Biochemist: The target is a pyruvate/ketoisovalerate oxidoreductase catalytic domain-containing protein from Spirochaetota.

Target sequence: MESKSVVLCGVGGQGIILASEIISEALFRHGYDVKKNEIHGMSQRGGSVLSFIRFGDKVYSPVVKLGEADIVMGFEELEMLRNVHYLKKDGHAVTTDIKIDPVPVILGSAEYPRDIPATLKKYTKNLCVLDIENALRAIGNVKAINVLVIGYLSHLLPEVKELTWKDAISEMVKPEFREMNLKAFDFGKQLACEFNPQ

Starting nanobody, numbered sequentially: EVQLVESGGGLVQPGGSLRLSCAASGGITISMHLGWFRQAPGKEREFVAAIHWYYGNTAYADSVKGRFTISADNSKNTAYLQMNSLKPEDTAVYYCAKITRGDSGDWGQGTLVTVSS

Modelled complex:
């Protein structure tokens, strides 16, 4: 069995490490061998966060090379742009449209790039930009957005059953947030969305 | 369009502390950044601090680092500016604003802070 890989990218505070752990747990419960690795920027909060997951029948190394990833998941729009080069040709790019300005942008010494989705389309035909504004209104808590994105991911990994995802989520999140996160998963799965690539 | 209302301004002694509030209503978005700006008489408005409304990423002007702290309480739709170790040069009208990529953003009415003996 040939291994597959997922890259998660975003900004500290978006729950990317938890999302990576949930995905890894679901893949493990499904029966895959799973290896992961993480890279943090200089700051634990506000800095770049990058997580790599490799999985398959047998995985010997967690290393994901440039252009090798089957899926790149962006939780922040600029971080998605910075890391889309991990995506293999014909790979799937999934990104939120959330913007978290870097300090230089806030202070006015740099500009946030315009029309990042148009740029991302140059790297893949399989781009999905998730409409987080509507999702947030339905869910009511930004802390569940990472699980919402996992809900969409479930379409790209159809061999993993819905119950397996939900069991992993229930295990990994605090009991008081379980219902909210399961709702977010369902909402993200429904966002299958305007997913038909152009 | 976000409506912003500042409060908490007043007279304070040098070395003192003051906490400003900015109540937000209306068009709060997932990518919203909220900032504090100030304008002393005869001077241009200057940046003080900013926070990402939901994720809490912050930035500060050099003149206030270590003395001022910006925070947000989403359950109360309110951002705060905790101002410690105040100096006479901090005297200004303080404005809360939505930070936008364009030429303008939504602004509050301002609240006066006076640091004087």
């Amino acid at each position: 069995m040939e291994s597959k890989s997922v890259v998660l990218c975003g900004v500290g505070g978006q729950g990317i490490i938890l999302a990576s752990e949930i995905i890894s747990e679901a893949l493990f419960r499904h029966g895959y061998d799973v290896k992961k690795n993480e890279i943090h920027g200089m700051s634990q909060r506000g800095g770049s966060v990058l997580s790599f997951i490799r999985f398959g029948d047998k995985v010997y190394s967690p290393v994901v090379k440039l252009g090798e990833a089957d899926i790149v998941m962006g939780f922040e729009e600029l971080e998605m742009l910075r890391n889309v080069h991990y995506l293999k040709k014909d790979g799937h790019a999934v990104t939120t449209d959330i913007k978290i300005d870097p300090v230089p942008v806030i202070l006015g010494s740099a500009e946030y790039p315009r029309d990042i989705p148009a740029t991302l389309k140059k790297y893949t035909k399989n781009l999905c930009v998730l409409d987080i504004e509507n999702a947030l209104r339905a869910i009511g808590n930004v802390k569940a957005i990472n699980v919402l994105v996992i809900g969409y991911l479930s379409h790209l990994l159809p061999e993993v059953k819905e119950l397996t995802w939900k069991d992993a989520i229930s295990e990994m999140v605090k009991p008081e947030f379980r219902e909210m996160n399961l709702k977010a998963f369902d909402f993200g799965k429904q966002l299958a969305c305007e997913f038909n690539p152009q | 369009e976000v409506q912003l209302v500042e409060s908490g301004g007043g007279l304070v002694q040098p070395g003192g502390s003051l906490r400003l509030s900015c109540a937000a209503s209306g068009g709060i978005t997932i990518s919203m950044h909220l900032g504090w700006f100030r304008q002393a008489p005869g001077k241009e408005r200057e940046f003080v601090a900013a926070i990402h409304w939901y994720y809490g990423n912050t930035a500060y002007a050099d003149s206030v680092k270590g003395r001022f702290t910006i925070s947000a309480d989403n359950s109360k739709n309110t951002a705060y500016l905790q101002m410690n170790s105040l100096k006479p040069e901090d005297t200004a009208v303080y404005y809360c604003a939505k930070i936008t990529r364009g030429d303008s953003g939504d602004w509050g009415q301002g609240t006066l802070v006076t640091v004087s003996s």

Structural biologist: All structures and binding outcomes here are computational predictions, not assay measurements.

Biochemist: The binder's Ser31, in CDR1, packs against target Lys99 and hydrogen-bonds to its backbone. Does serine 31 to asparagine give a stronger or weaker binder?

Structural biologist: Stronger, by prediction, so this becomes the working design. Asn31 keeps those contacts, adds a hydrogen bond to the target's Asp97 backbone and packs against its Ile98. The longer amide probably reaches more of this loop, although binder Ile30 loses some packing.

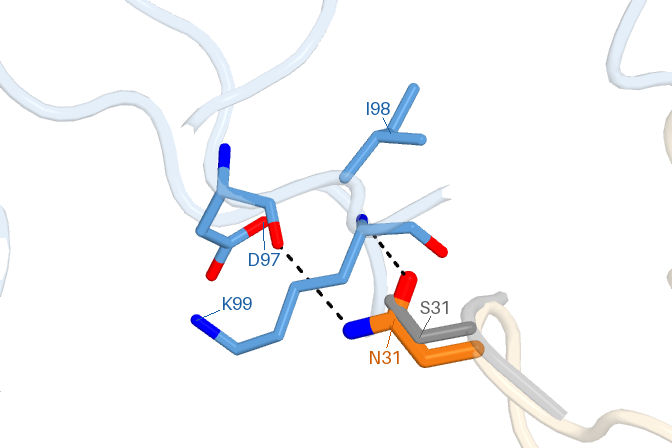
Serine 31 to asparagine beside target Asp97, Ile98 and Lys99, with the old side chain gray, the new orange and the target blue. Here and below, any dashes link polar atoms that lie close in one sampled model; only those that persist from model to model count as bonds in the text.

Biochemist: Binder Thr100, in CDR3, has no steady target contact. Might threonine 100 to isoleucine bind more poorly?

Structural biologist: No, it should bind better, and it is kept. The isoleucine only grazes target Asp101, but binder Arg101 trades its salt bridge with that aspartate for a backbone hydrogen bond, and binder Gly102 adds another. The gain may come from repositioning CDR3.

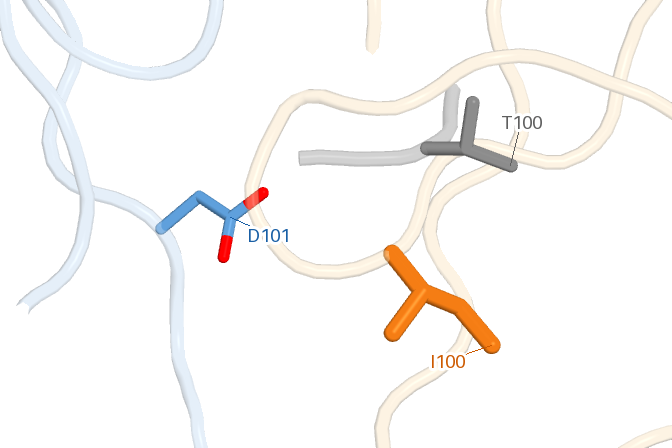
Threonine 100 to isoleucine near target Asp101.

Biochemist: Binder Arg101 also lies against target Lys99 and Tyr112. Would arginine 101 to lysine compromise the hold?

Structural biologist: Likely yes, so arginine stays. The lysine loses those contacts and sits near the target's similarly charged Arg114, while both CDR3 backbone bonds disappear. Lost contacts and repulsion could each contribute.

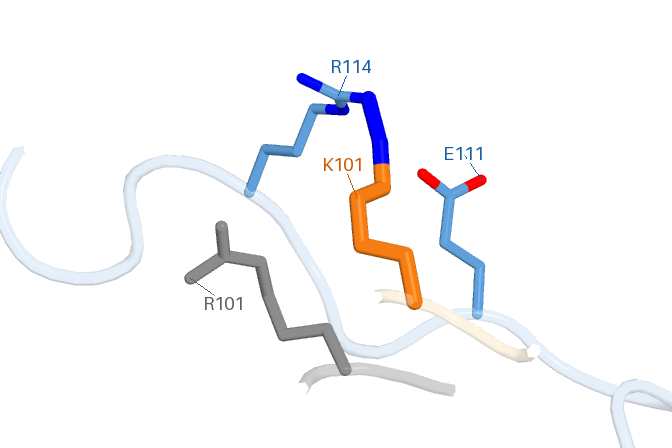
Arginine 101 to lysine near target Glu111 and Arg114, with the old binder overlaid on the new pose.

Biochemist: In CDR3, binder Ile99 just brushes target Asp101. Would isoleucine 99 to leucine lose grip?

Structural biologist: Yes, the predicted grip loosens, and we keep isoleucine. Leucine brushes target Ile106 instead, and both CDR3 backbone bonds go. Isoleucine's branching close to the backbone may help shape the loop.

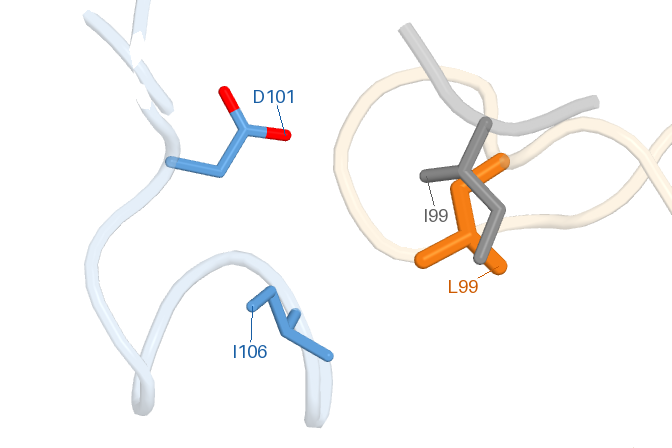
Isoleucine 99 to leucine near target Asp101 and Ile106.

Biochemist: Binder Tyr55, in CDR2, nestles against target Gln14, Ile98, Ile100 and Val142. Does tyrosine 55 to arginine improve binding?

Structural biologist: No, predicted binding is far worse, so tyrosine stays. Arginine hydrogen-bonds to the backbones of Gln14 and Val142 but stops packing on Ile98 and Val142. A flexible, charged chain seems a poor replacement for a ring in this largely hydrophobic pocket.

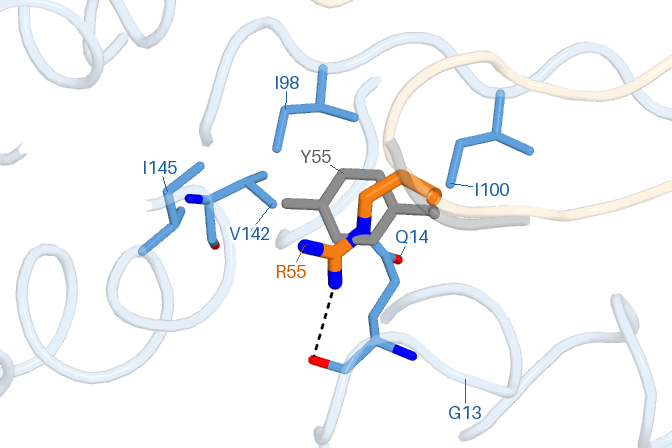
Tyrosine 55 to arginine among target Gln14, Ile98, Ile100 and Val142.

Biochemist: What is your verdict on tyrosine 55 to glycine with glycine 102 to asparagine? These binder residues supply that pocket packing and a backbone bond to target Asp101.

Structural biologist: Very unfavourable in the model, and neither is kept. Gly55 scarcely reaches target Val142, while Asn102 meets target Glu111 and Arg114. Binder Arg101 regains its salt bridge, but both CDR3 backbone bonds vanish. Either substitution could be responsible.

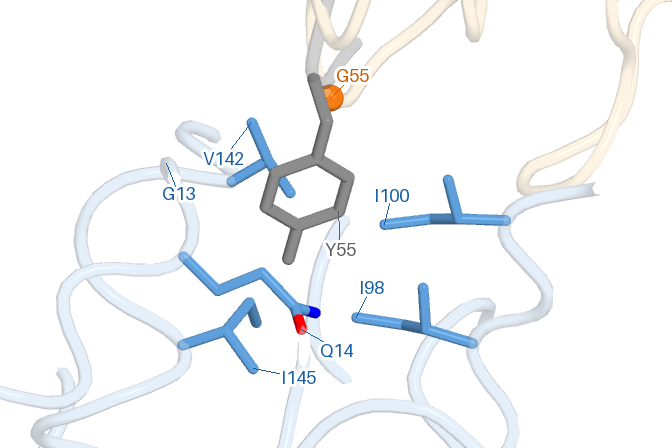
Tyrosine 55 to glycine among target Gln14, Ile98, Ile100 and Val142.

Biochemist: Binder Arg101 contacts target Lys99, Asp101 and Tyr112, whereas its CDR3 neighbour Asp103 has no steady partner. Is arginine 101 to threonine with aspartate 103 to arginine stronger or weaker?

Structural biologist: Computed to be stronger, so both enter the working design. Thr101 preserves the packing and backbone bond, suggesting that position needs no positive charge. Arg103 lies near target Arg114, which ought to repel it. These contacts don't explain the gain, and neither substitution can be credited alone.

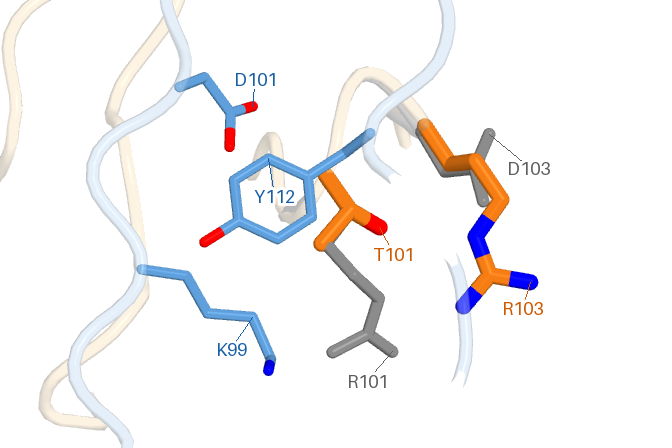
Arginine 101 to threonine and aspartate 103 to arginine, with target Lys99, Asp101 and Tyr112.

Biochemist: Binder Tyr54, in CDR2, rests on target Leu136 and Val142. Might tyrosine 54 to histidine bind more poorly?

Structural biologist: No, binding should be similar, and the working design stands. Histidine retains only Val142, so this ring's contact with Leu136 seems dispensable.

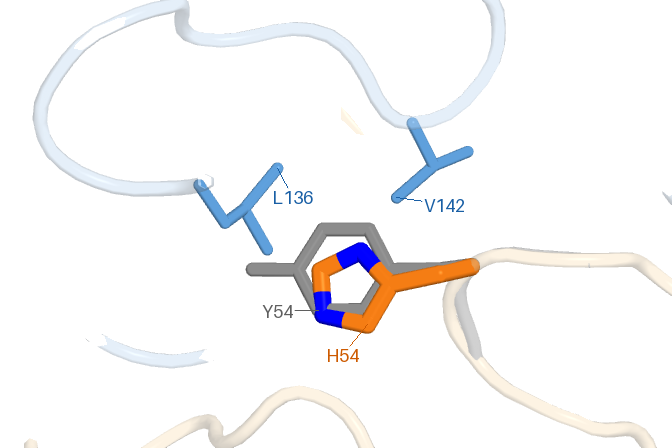
Tyrosine 54 to histidine beside target Leu136 and Val142.

Biochemist: Binder Gly102 still bonds to target Asp101 through its backbone. Would glycine 102 to threonine compromise the hold?

Structural biologist: Likely yes, and severely, so glycine stays. Thr102 finds no steady contact, and binder Thr101 loses its backbone bond too. The loop may need a conformation or close approach that glycine permits.

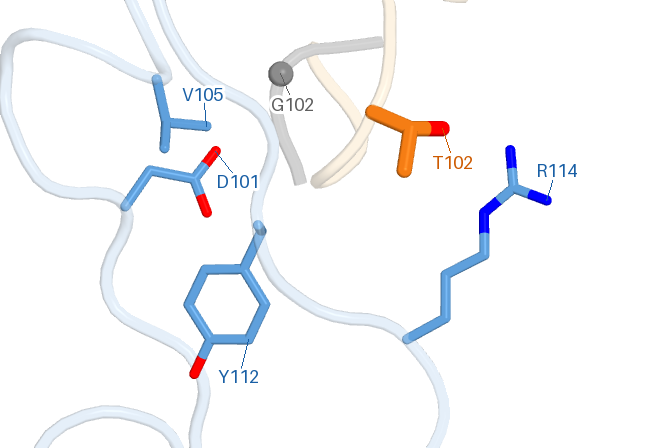
Glycine 102 to threonine near target Asp101, Val105, Tyr112 and Arg114.

Biochemist: In the binder's CDR2, Ala50 packs against target Ile106, and Thr58 skims target Arg45 and Val103. Would alanine 50 to phenylalanine with threonine 58 to valine lose grip?

Structural biologist: Yes, the modelled grip loosens greatly, and both are dropped. Phe50 still meets Ile106, but Val58 has no steady contact, and binder Thr29, His33 and Ala59 lose packing. The bulky ring may wedge the surfaces apart, though its effect isn't isolated.

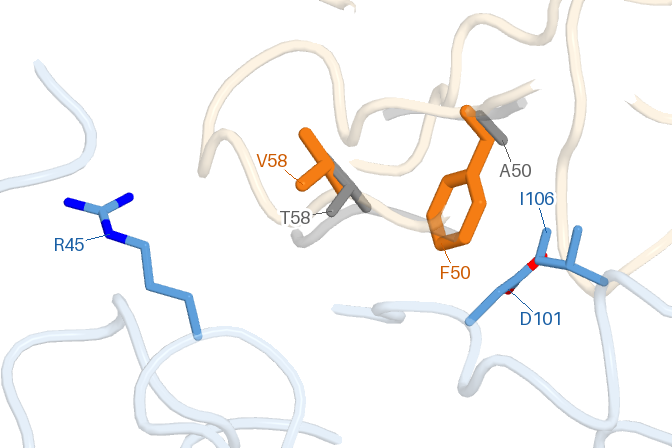
Alanine 50 to phenylalanine and threonine 58 to valine, with target Arg45, Asp101 and Ile106.

Biochemist: Binder Ile30, in CDR1, lies on the target helix at Ile132, Glu133 and Leu136, while Tyr55 fills its pocket. Does isoleucine 30 to lysine with tyrosine 55 to serine improve binding?

Structural biologist: No, it is expected to bind worse, so neither is kept. Lys30 retains a backbone bond to Glu133 and reaches target Asp97, but leaves Ile132 and Leu136. Ser55 makes only glancing contacts. Lost hydrophobic packing at either site could explain it.

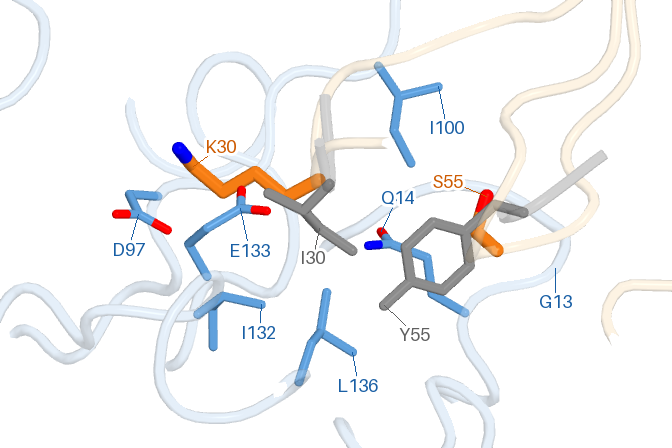
Isoleucine 30 to lysine and tyrosine 55 to serine, with target Gln14, Asp97, Ile100, Ile132, Glu133 and Leu136.

Biochemist: With CDR3 now altered, binder Tyr55 has the same pocket partners. What is your verdict on tyrosine 55 to arginine here?

Structural biologist: Very unfavourable; predicted binding falls sharply and tyrosine stays. Arginine forms the same hydrogen bonds and now packs on target Val142, but still misses Ile98. Those bonds apparently cannot replace the ring's fit.

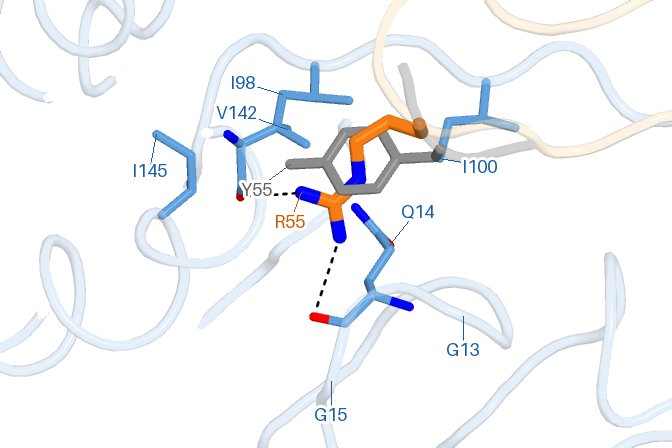
Tyrosine 55 to arginine in the later working design, among target Gln14, Ile98, Ile100 and Val142.

Biochemist: In that same pocket, is tyrosine 55 to aspartate stronger or weaker?

Structural biologist: Much weaker by prediction, so it is dropped. Aspartate packs only on target Ile100. With both charges faring badly, the pocket probably favors a large, neutral side chain.

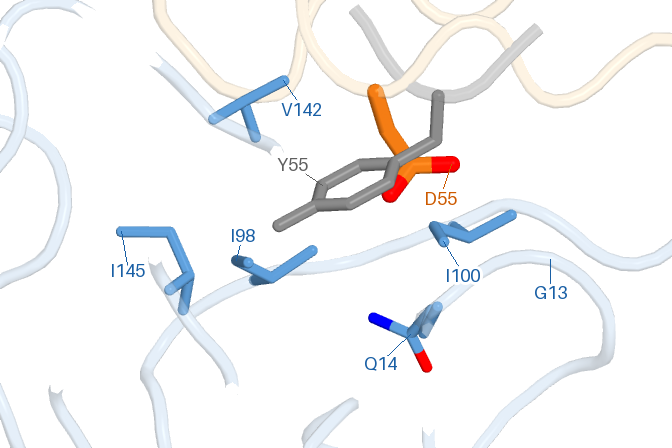
Tyrosine 55 to aspartate among target Gln14, Ile98, Ile100 and Val142.

Biochemist: Binder Ile99 now lightly touches target Asp101 and Ile106. Might isoleucine 99 to phenylalanine bind more poorly?

Structural biologist: Yes, poorer binding is expected, and isoleucine stays. The ring packs on Ile106, but binder His33 loses that contact, and binder Thr29 leaves target Glu133. As with leucine, shape seems to matter more than hydrophobicity alone.

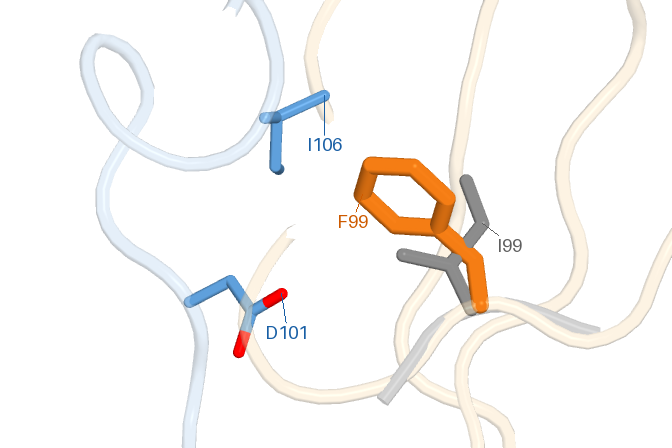
Isoleucine 99 to phenylalanine near target Asp101 and Ile106.

Biochemist: Binder Asn31 spans target Asp97 to Lys99, and Thr58 skims target Arg45 and Val103. Would asparagine 31 to serine with threonine 58 to methionine compromise the hold?

Structural biologist: Unlikely; the predicted hold is about the same, and the working design stands. Ser31 keeps only Lys99, Met58 grazes Val103, and binder Ile30 regains target Ile98. That packing or the methionine may offset losing asparagine, but this pair cannot tell us.

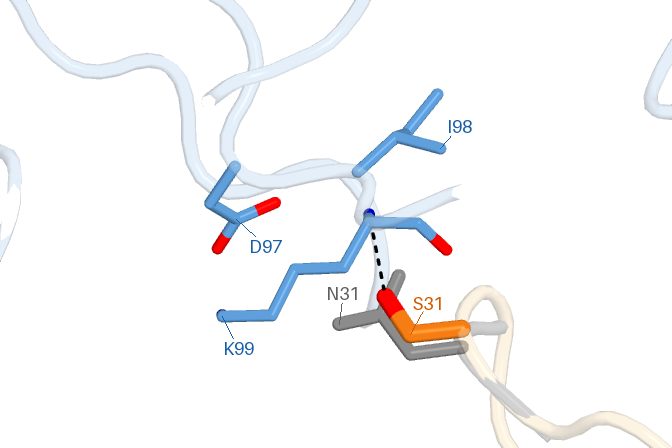
Asparagine 31 to serine beside target Asp97, Ile98 and Lys99.

Biochemist: Binder Ile99 brushes target Asp101 and Ile106, and Gly102 bonds to that aspartate. Would isoleucine 99 to tyrosine with glycine 102 to glutamine lose grip?

Structural biologist: Yes, the computed grip loosens greatly, and neither is kept. Both new residues make only faint contact, and both CDR3 backbone bonds are lost. This fits earlier results at each position without separating their effects.

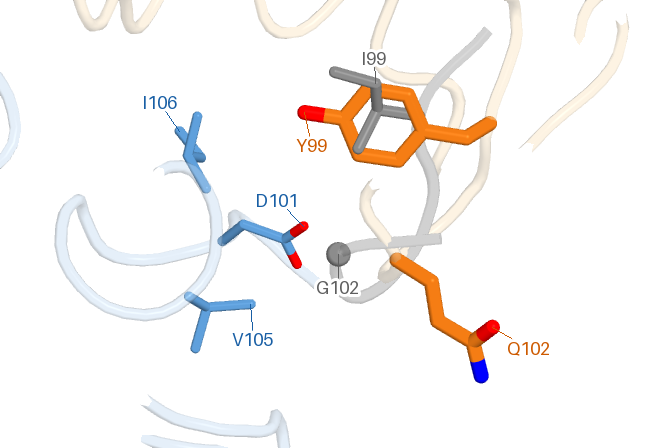
Isoleucine 99 to tyrosine and glycine 102 to glutamine near target Asp101, Val105 and Ile106.

Biochemist: Which design is best overall?

Structural biologist: The one combining serine 31 to asparagine, threonine 100 to isoleucine, arginine 101 to threonine and aspartate 103 to arginine. It is predicted to bind far better than the start, with a confidently modelled interface.

Final sequence: EVQLVESGGGLVQPGGSLRLSCAASGGITINMHLGWFRQAPGKEREFVAAIHWYYGNTAYADSVKGRFTISADNSKNTAYLQMNSLKPEDTAVYYCAKIITGRSGDWGQGTLVTVSS

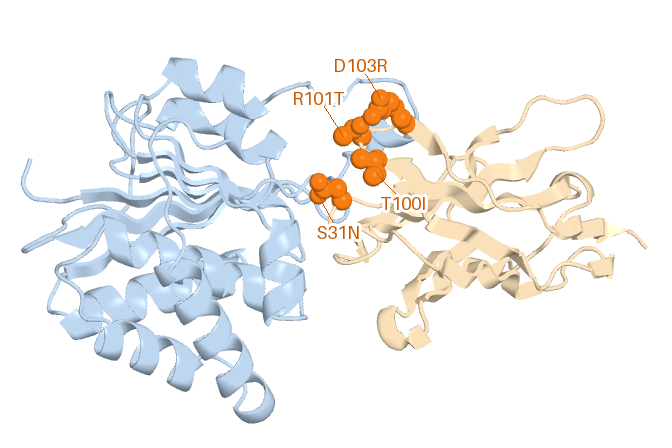
The final complex, with the target pale blue, the binder pale orange and side chains differing from the start as orange spheres.

Biochemist: So what does this target want from a binder?

Structural biologist: The predictions favor hydrogen bonds to the target loop from Asp97 to Asp101, flanked by hydrophobic packing. Binder Asn31, His33 and His52 bond to that loop's backbone, while the main chain of binder Thr101 and Gly102 engages Asp101. That CDR3 arrangement seems best served by isoleucines at 99 and 100 and glycine at 102.

For packing, they favor tyrosine at binder position 55, against target Gln14, Ile98, Ile100 and Val142. Binder Ile30 covers the Ile132 helix, and Phe47, Ala50 and Ala59 cover target Ile106, though none is varied alone. Position 54 tolerates histidine.

They disfavor charged residues at binder position 55, lysine at 101, leucine or aromatic rings at 99, and replacing Gly102. Small residues at 55 and bulk at 50 also look risky, on evidence from paired substitutions only.